Antibody Fv substitutions against nucleoid-associated protein GTN53_24590

The target is the bacterial nucleoid-associated protein GTN53_24590: MAKMPNMNQIMKMAQDMSRKMEEQMDAIEVEGNAGGGMVKVTMNGHKNVLGVEISKEVVDPEDIEMLQDLVTAAVNDALAKVDEQMKDSVGLPGGLPGMPDGFPFPGM

The starting Fv, with its heavy and light chains each numbered sequentially, is: VH: EVQLVESGGGLVQPGGSLRLSCAASGFTSNYYIMHWVRQAPGKGLEWVASILAKNLKTSYADSVKGRFTISADTSKNTAYLQMNSLRAEDTAVYYCARLEFPTRGNLHDRFYWGQGTLVTVSS VL: DIQMTQSPSSLSASVGDRVTITCRASQSTSLNVAWYQQKPGKAPKLLIYSTTILDSGVPSRFSGSRSGTDFTLTISSLQPEDFATYYCQQSSELPLTFGQGTKVEIK

The predicted pose of the binder on its target:
Amino acid sequence: MAKMPNMNQIMKMAQDMSRKMEEQMDAIEVEGNAGGGMVKVTMNGHKNVLGVEISKEVVDPEDIEMLQDLVTAAVNDALAKVDEQMKDSVGLPGGLPGMPDGFPFPGM
Amino acid sequence: EVQLVESGGGLVQPGGSLRLSCAASGFTSNYYIMHWVRQAPGKGLEWVASILAKNLKTSYADSVKGRFTISADTSKNTAYLQMNSLRAEDTAVYYCARLEFPTRGNLHDRFYWGQGTLVTVSS
Amino acid sequence: DIQMTQSPSSLSASVGDRVTITCRASQSTSLNVAWYQQKPGKAPKLLIYSTTILDSGVPSRFSGSRSGTDFTLTISSLQPEDFATYYCQQSSELPLTFGQGTKVEIK
Repeated sequence: MAKMPNMNQIMKMAQDMSRKMEEQMDAIEVEGNAGGGMVKVTMNGHKNVLGVEISKEVVDPEDIEMLQDLVTAAVNDALAKVDEQMKDSVGLPGGLPGMPDGFPFPGM
Repeated sequence: EVQLVESGGGLVQPGGSLRLSCAASGFTSNYYIMHWVRQAPGKGLEWVASILAKNLKTSYADSVKGRFTISADTSKNTAYLQMNSLRAEDTAVYYCARLEFPTRGNLHDRFYWGQGTLVTVSS
Repeated sequence: DIQMTQSPSSLSASVGDRVTITCRASQSTSLNVAWYQQKPGKAPKLLIYSTTILDSGVPSRFSGSRSGTDFTLTISSLQPEDFATYYCQQSSELPLTFGQGTKVEIK
């Protein structure tokens, strides 16, 4: 009685997990924030920036460096939140939905 | 080393006025929001007012709107809270709390607090 | 407005105990959540900012974490000097809002 999956079954499992991971990452949406809300960045699980909101109060043509620092901080805040939410997903039994414990992520 | 020192608290009768000051020292950035946060005796923390140092834009809690005015003199590194038409429920320790904007050296919002000044509104 | 609902309101624990305090935001926030310790007659002292970052000089037994809208302060091994009231605070938007506080008493 064969108890080992064949190569086609392994590849299909990997493809199914990759697709579910992509769907999970698409569903994640977070907001990064800096300067007490003066700059906000919206980001998805793929770490694509979906939008940037900048309050007029922090836009000064004579001081672009402040705005650059605020945008940098807001992006980094969003990136950290995406990473933390990915840890929440992976921290479930079996990691991402439908993924067995210890099964390596394809494409990481 | 940074420091915030509140002053101007005291005993005042209902309907009276008082002006609080928050003197800042040791800060090297002009990019911050100054907040006033109060704590009634035995109670939690309540946000009162904010001012953005860059353009002096202000915000107020509904409970104080129309009675309190936050202002700042950035050349003196000092923020103020003018409190008019004081009520017994305004009795609290008033803290200034400074939100420093991110910089290359610390890319996170971070609060600094003063030690507070007591305002007592009593007949 | 973002409401921060803190629990428990008080607790008693022994030296060496692990203590956990939770603060739930009424809606999604950024990671701009801070934890403060306050002793009687003193100003709030910053422990943790940006959800997980330990402020300078704060003992490593303090830590912060998040799961969804639940933010947690943990003291891994309670010490006698940790008797205080603890507050969470969000600064993603005005009004700034605080949890109601958790009084920690040492048995």

All structures and effects on binding described here are computational predictions, not measurements.

1. Is heavy Pro102Lys likely to make the binder stickier toward the target? No, it is predicted to be far less sticky, so the starting design remains the incumbent, the best design so far. In CDR-H3, the proline rests against target Leu70 and Ala73. With lysine, the complex cannot be modelled reliably. A long, charged side chain probably suits this nonpolar patch poorly, and losing proline may also loosen the loop.

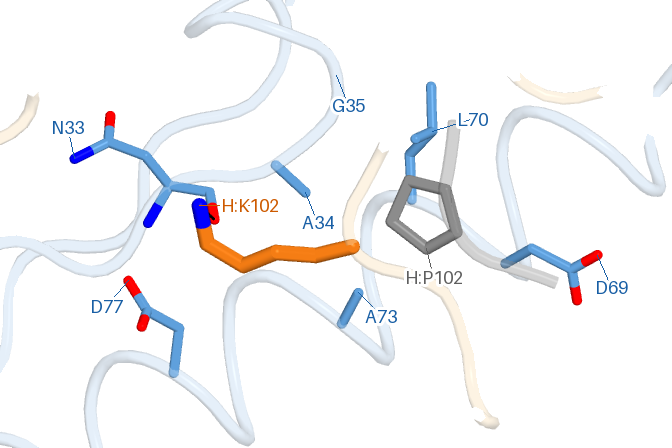
Heavy Pro102Lys near target Asp69, Leu70 and Ala73, with the old side chain in gray, the new one in orange and target residues in blue. These views use one predicted model apiece and draw its polar contacts as dashes; some don't hold up in repeat predictions, and the text doesn't count them.

2. Does light Thr29Leu make the Fv a weaker binder? No, it is predicted to make a stronger one, and this mutant becomes the incumbent. Both residues at this CDR-L1 position hydrogen-bond to target Lys81 through the backbone, which needs no particular side chain. Elsewhere, heavy Lys54 gains a salt bridge to target Asp63. That may help, but the local contacts do not explain the improvement.

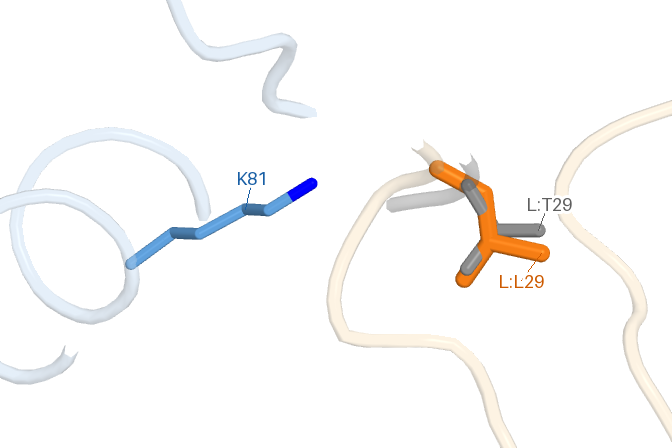
Light Thr29Leu beside target Lys81.

3. Can heavy Phe101Ile be regarded as beneficial for engaging the target? No, it is computed to be highly detrimental. In the incumbent, this CDR-H3 ring lies against target Gly35, Met66 and Leu70, while the mutant has no dependable placement on the target. Isoleucine is also hydrophobic, so the site seems to need the reach or flat shape of phenylalanine as well.

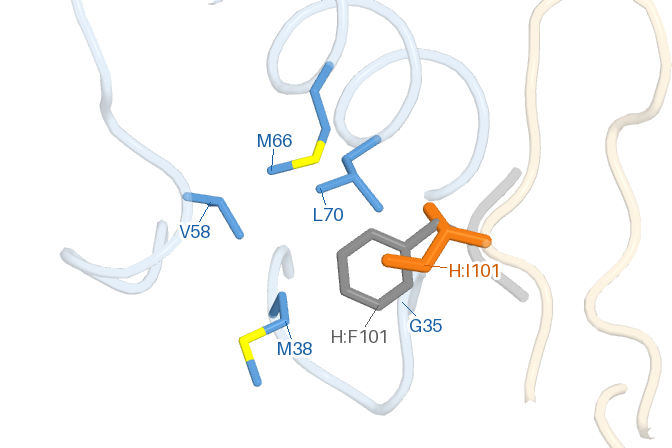
Heavy Phe101Ile among target Gly35, Met38, Val58, Met66 and Leu70.

4. Would ordering heavy Tyr31Arg give a better binder than the incumbent? Yes, a better binder is predicted, and the substitution is carried forward with light Leu29. The CDR-H1 tyrosine hydrogen-bonds to target Asp63 and packs against Asp63 and Met66. Arginine keeps the Met66 contact and forms salt bridges with target Asp63, Glu65 and Asp69, so matching this acidic cluster is the likely benefit. Heavy Lys54 also settles against target Asp63 and heavy Phe101 against target Val58, although light Arg66 comes close to the similarly charged target Lys81.

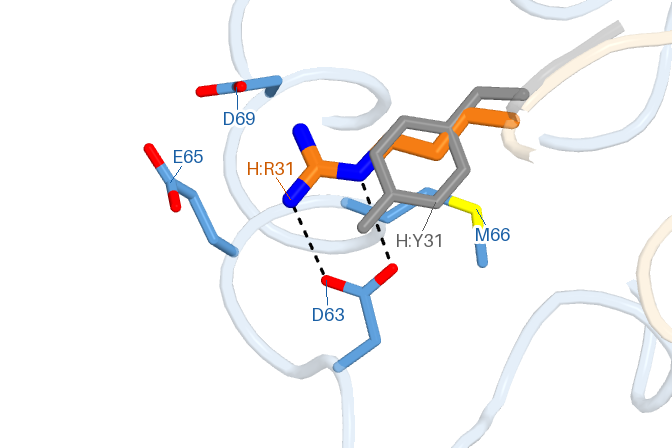
Heavy Tyr31Arg with target Asp63, Glu65, Met66 and Asp69.

5. In short, what is the expected effect of heavy Leu52Val on binding? Essentially none is expected, and the incumbent stays. Valine packs against target Glu57 just as the CDR-H2 leucine does, which suggests that a shorter nonpolar side chain is enough. Heavy Ile33 gains contact with target Met38, and light Arg66 parts from target Lys81, without a net benefit.

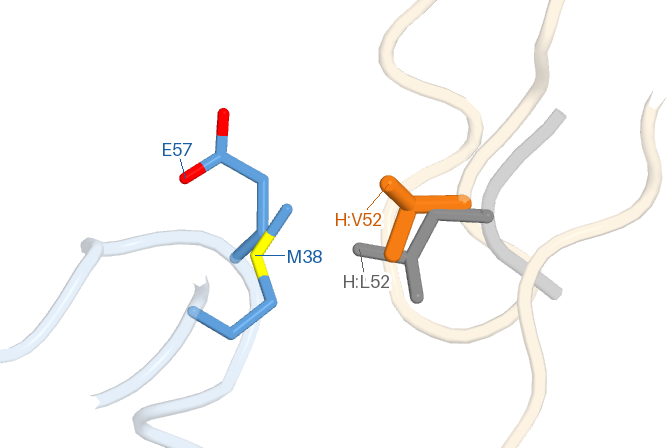
Heavy Leu52Val beside target Met38 and Glu57.

6. Is the heavy Phe101His mutant a stronger binder than the incumbent? No, it is predicted to be far weaker. Histidine still meets target Gly35 and Leu70 but gives up the contacts that phenylalanine makes with target Val58 and Met66. Light Leu31 also loses its packing against target Lys81. A ring alone is apparently insufficient, as this smaller, more polar one covers less of the hydrophobic patch.

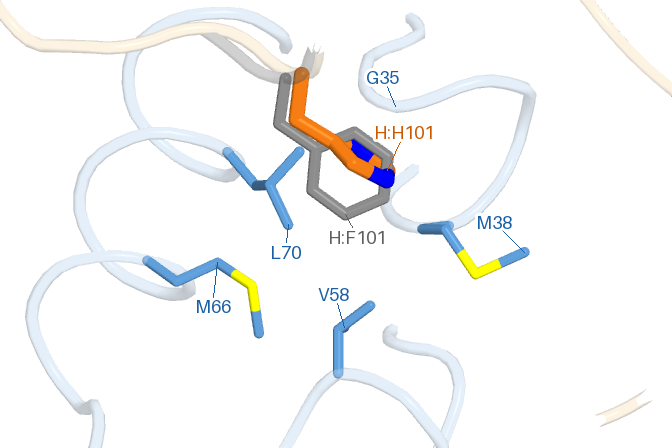
Heavy Phe101His among target Gly35, Met38, Val58, Met66 and Leu70.

7. Is heavy Leu52Ile likely to make the binder stickier? No, predicted binding is about the same, and leucine is retained. Isoleucine keeps the contact with target Glu57 and adds one with target Met38, while light Arg66 again separates from target Lys81. As with valine, the position seems tolerant of a different aliphatic shape, and extra contact need not mean extra affinity.

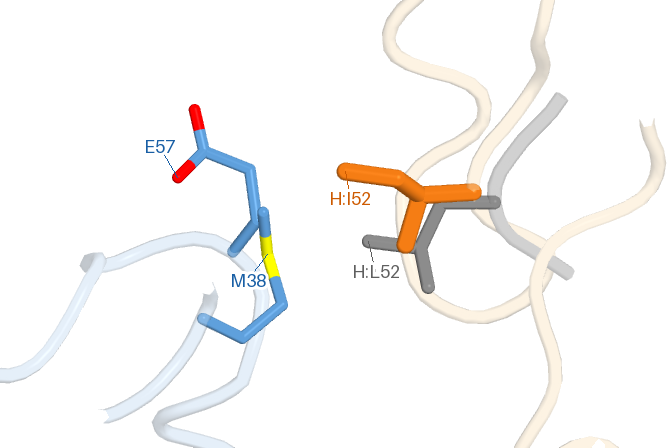
Heavy Leu52Ile beside target Met38 and Glu57.

8. Does heavy Asp109Gln make the Fv a weaker binder? Yes, a much weaker one by prediction. The CDR-H3 aspartate fits against target Ala34 and Gly35 and hydrogen-bonds to the backbone of Gly35 and Gly36. Glutamine keeps only the bond to Gly35. Heavy Phe101 also loses target Val58, and light Asn32 loses a hydrogen bond to target Asn33. New contacts elsewhere, including a salt bridge from light Glu93 to target Lys40, do not compensate. A short carboxylate probably fits the backbone amides of this glycine-rich loop especially well.

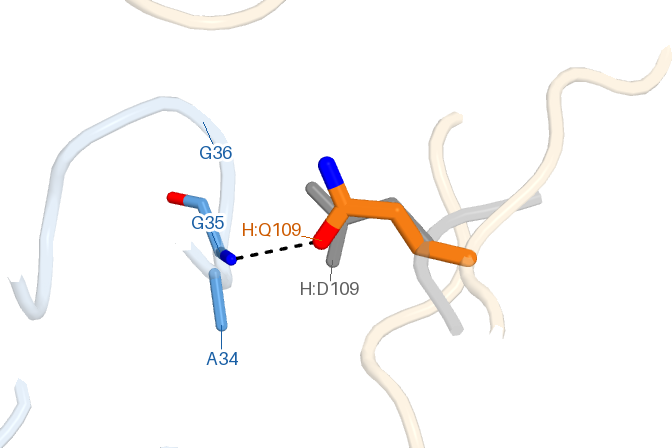
Heavy Asp109Gln at target Ala34, Gly35 and Gly36.

9. Can heavy Ile33Pro be regarded as beneficial for engagement? No, it is predicted to be severely detrimental. This CDR-H1 isoleucine only grazes target Gly35 and Met38, yet the mutant yields no trustworthy bound structure. Such faint contacts do not explain the loss. Proline restricts the backbone and removes an amide hydrogen, so it may distort the binder itself.

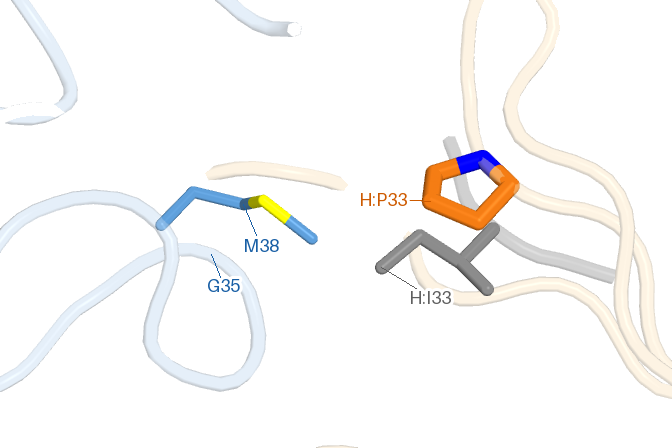
Heavy Ile33Pro near target Gly35 and Met38.

10. Would ordering heavy Phe101Ser give a better binder? No, a far worse one is expected. Phenylalanine spans target Gly35, Val58, Met66 and Leu70, and with serine no convincing arrangement of the complex emerges. A small hydroxyl-bearing side chain presumably leaves that surface uncovered, in keeping with the need for a large nonpolar ring suggested by isoleucine and histidine.

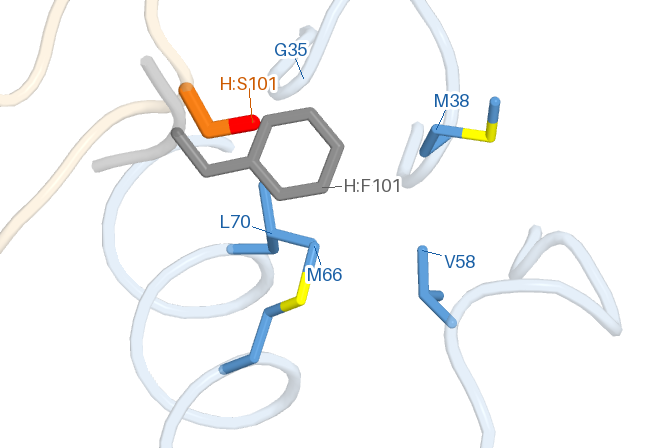
Heavy Phe101Ser among target Gly35, Met38, Val58, Met66 and Leu70.

11. Briefly, what should heavy Leu52Asp do to binding? It is expected to diminish binding greatly. Leucine packs against target Glu57, whereas aspartate hardly reaches either that residue or target Met38. Since valine and isoleucine are tolerated, the likely trouble is trading nonpolar packing for a negative charge beside a glutamate. Light Arg66 moves away from target Lys81 here too, without rescuing the mutant.

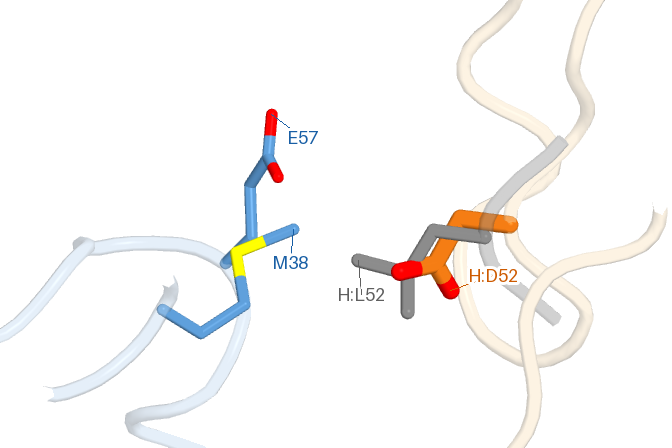
Heavy Leu52Asp beside target Met38 and Glu57.

12. Is the light Asn32Met mutant a stronger binder than the incumbent? No, the two are computed to be roughly equivalent, so asparagine stays. In CDR-L1 it hydrogen-bonds to the backbone and side chain of target Asn33, while methionine packs against target Asn33 and Asp77. Light Ser28 and Leu29 lose their hydrogen bonds to target Lys81, and light Ser30 loses contact with target Asn33. The new packing may just offset these losses.

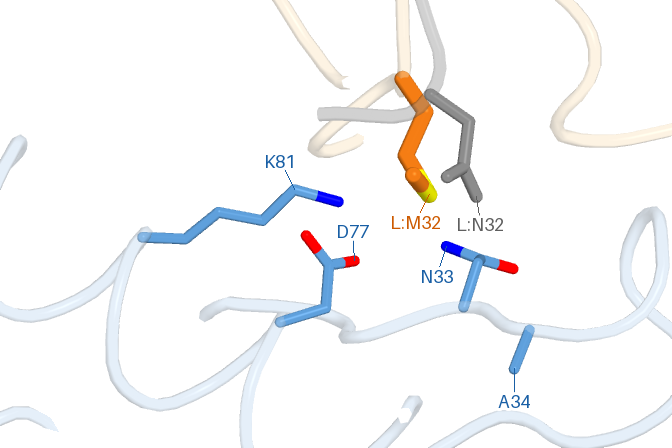
Light Asn32Met with target Asn33, Ala34, Asp77 and Lys81.

13. Is heavy Pro102Val likely to make the binder stickier? No, it is predicted to be less sticky. Valine preserves the contacts with target Leu70 and Ala73 and adds Asp69, and heavy Arg104 gains a salt bridge to target Glu65. However, heavy Phe101 loses target Val58, heavy Leu107 loses target Thr72, and light Ser28 loses its bond to target Lys81. Valine costs less than lysine, plausibly because it is nonpolar, but proline seems to position the loop better than either.

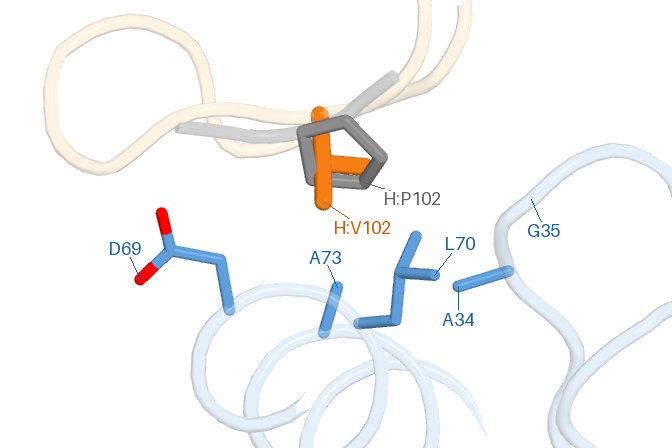
Heavy Pro102Val near target Asp69, Leu70 and Ala73.

14. Does heavy Asp109Lys weaken the binder? Yes, modelled binding is far weaker. Aspartate accepts hydrogen bonds from the backbone of target Gly35 and Gly36, whereas the lysine mutant cannot be placed on the target with any certainty. The longer, positive side chain cannot accept those bonds. Together with the glutamine result, this points to a need for a compact, negative group.

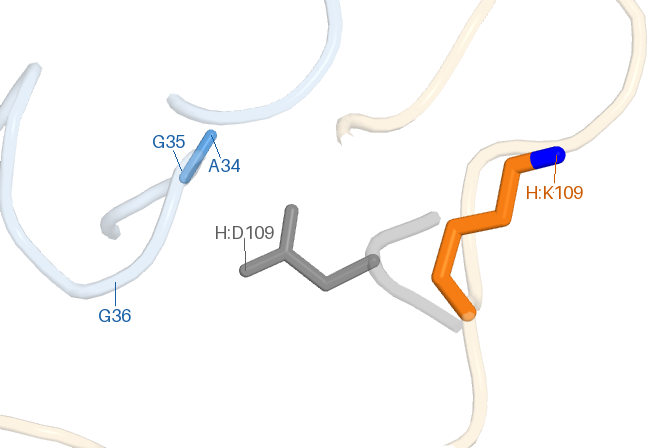
Heavy Asp109Lys at target Ala34, Gly35 and Gly36.

15. Can heavy Leu107Met be regarded as beneficial for engagement? No, it is predicted to be inconsequential, and the incumbent stands. The CDR-H3 leucine touches target Thr72, while methionine extends along the same helix over Asp69, Thr72 and Ala73. Light Arg66 also draws away from target Lys81. The wider contact may be balanced by the cost of ordering a more flexible side chain.

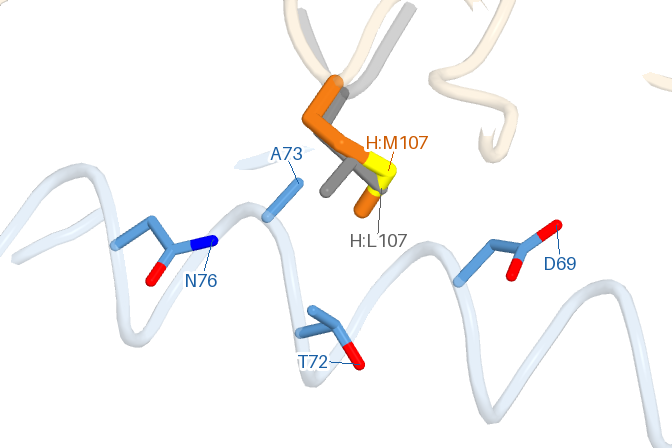
Heavy Leu107Met alongside target Asp69, Thr72, Ala73 and Asn76.

16. Is the light Leu29Ser mutant a stronger binder than the incumbent? Yes, it is predicted to be stronger, and it takes over. Leucine's backbone hydrogen-bonds to target Lys81, while serine makes no lasting contact with the target. Its neighbour, light Ser30, shifts from target Asn33 to Glu31, packing against it and bonding to its backbone, and heavy Leu107 gains target Ala73. Hydrogen bonds from light Ser28 to target Lys81 and from the light Leu31 backbone to target Asp77 disappear. The benefit may come indirectly, through a resettling of CDR-L1. Size alone cannot explain it, since leucine improves on threonine.

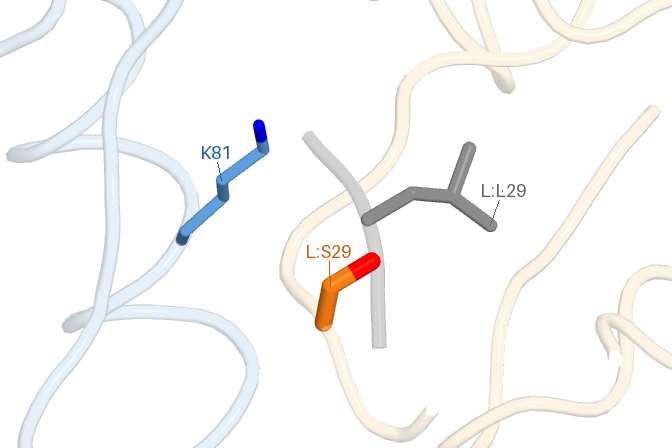
Light Leu29Ser near target Lys81.

The best design overall carries heavy Tyr31Arg and light Thr29Ser, the latter reached by way of leucine. It is predicted to bind far better than the start, with a confidently modelled interface, and its sequence is: VH: EVQLVESGGGLVQPGGSLRLSCAASGFTSNRYIMHWVRQAPGKGLEWVASILAKNLKTSYADSVKGRFTISADTSKNTAYLQMNSLRAEDTAVYYCARLEFPTRGNLHDRFYWGQGTLVTVSS VL: DIQMTQSPSSLSASVGDRVTITCRASQSSSLNVAWYQQKPGKAPKLLIYSTTILDSGVPSRFSGSRSGTDFTLTISSLQPEDFATYYCQQSSELPLTFGQGTKVEIK

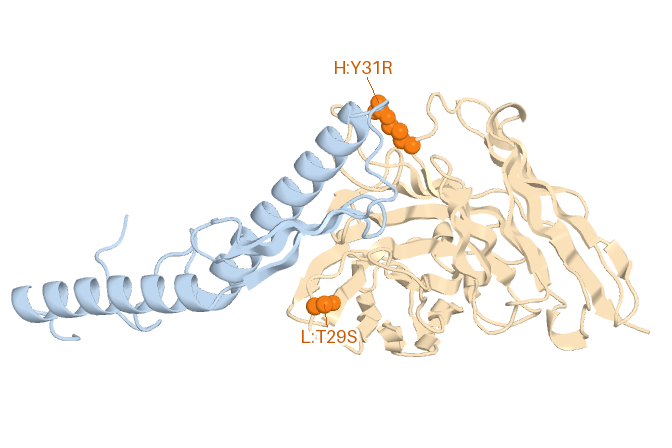
The whole final complex, with the target in pale blue, the binder in pale orange and the side chains from heavy Tyr31Arg and light Thr29Ser as orange spheres.

Against this target, the predictions favor a closely fitted CDR-H3. Heavy Phe101 supplies a large nonpolar ring over target Gly35, Val58, Met66 and Leu70. Heavy Pro102 provides a compact, rigid contact with target Leu70 and Ala73, and heavy Asp109 presents a short carboxylate to the backbone of target Gly35 and Gly36.

Around that core, they favor positive side chains facing the target's acidic surface. Heavy Arg31, pairing with target Asp63, Glu65 and Asp69, has the direct support of a mutant. Heavy Lys54 bridges to target Asp60 and Asp63, heavy Lys57 to target Glu57 and heavy Arg104 to target Asp69, though these positions are untested.

Other positions allow more freedom. Heavy 52 accepts leucine, valine or isoleucine, heavy 107 leucine or methionine, and light 32 asparagine or methionine. At light 29, serine is the favored residue of those tried, apparently through its effect on the surrounding loop. The predictions argue against replacing heavy Phe101, Pro102 or Asp109, against proline at heavy 33, and against an acidic residue at heavy 52 beside target Glu57.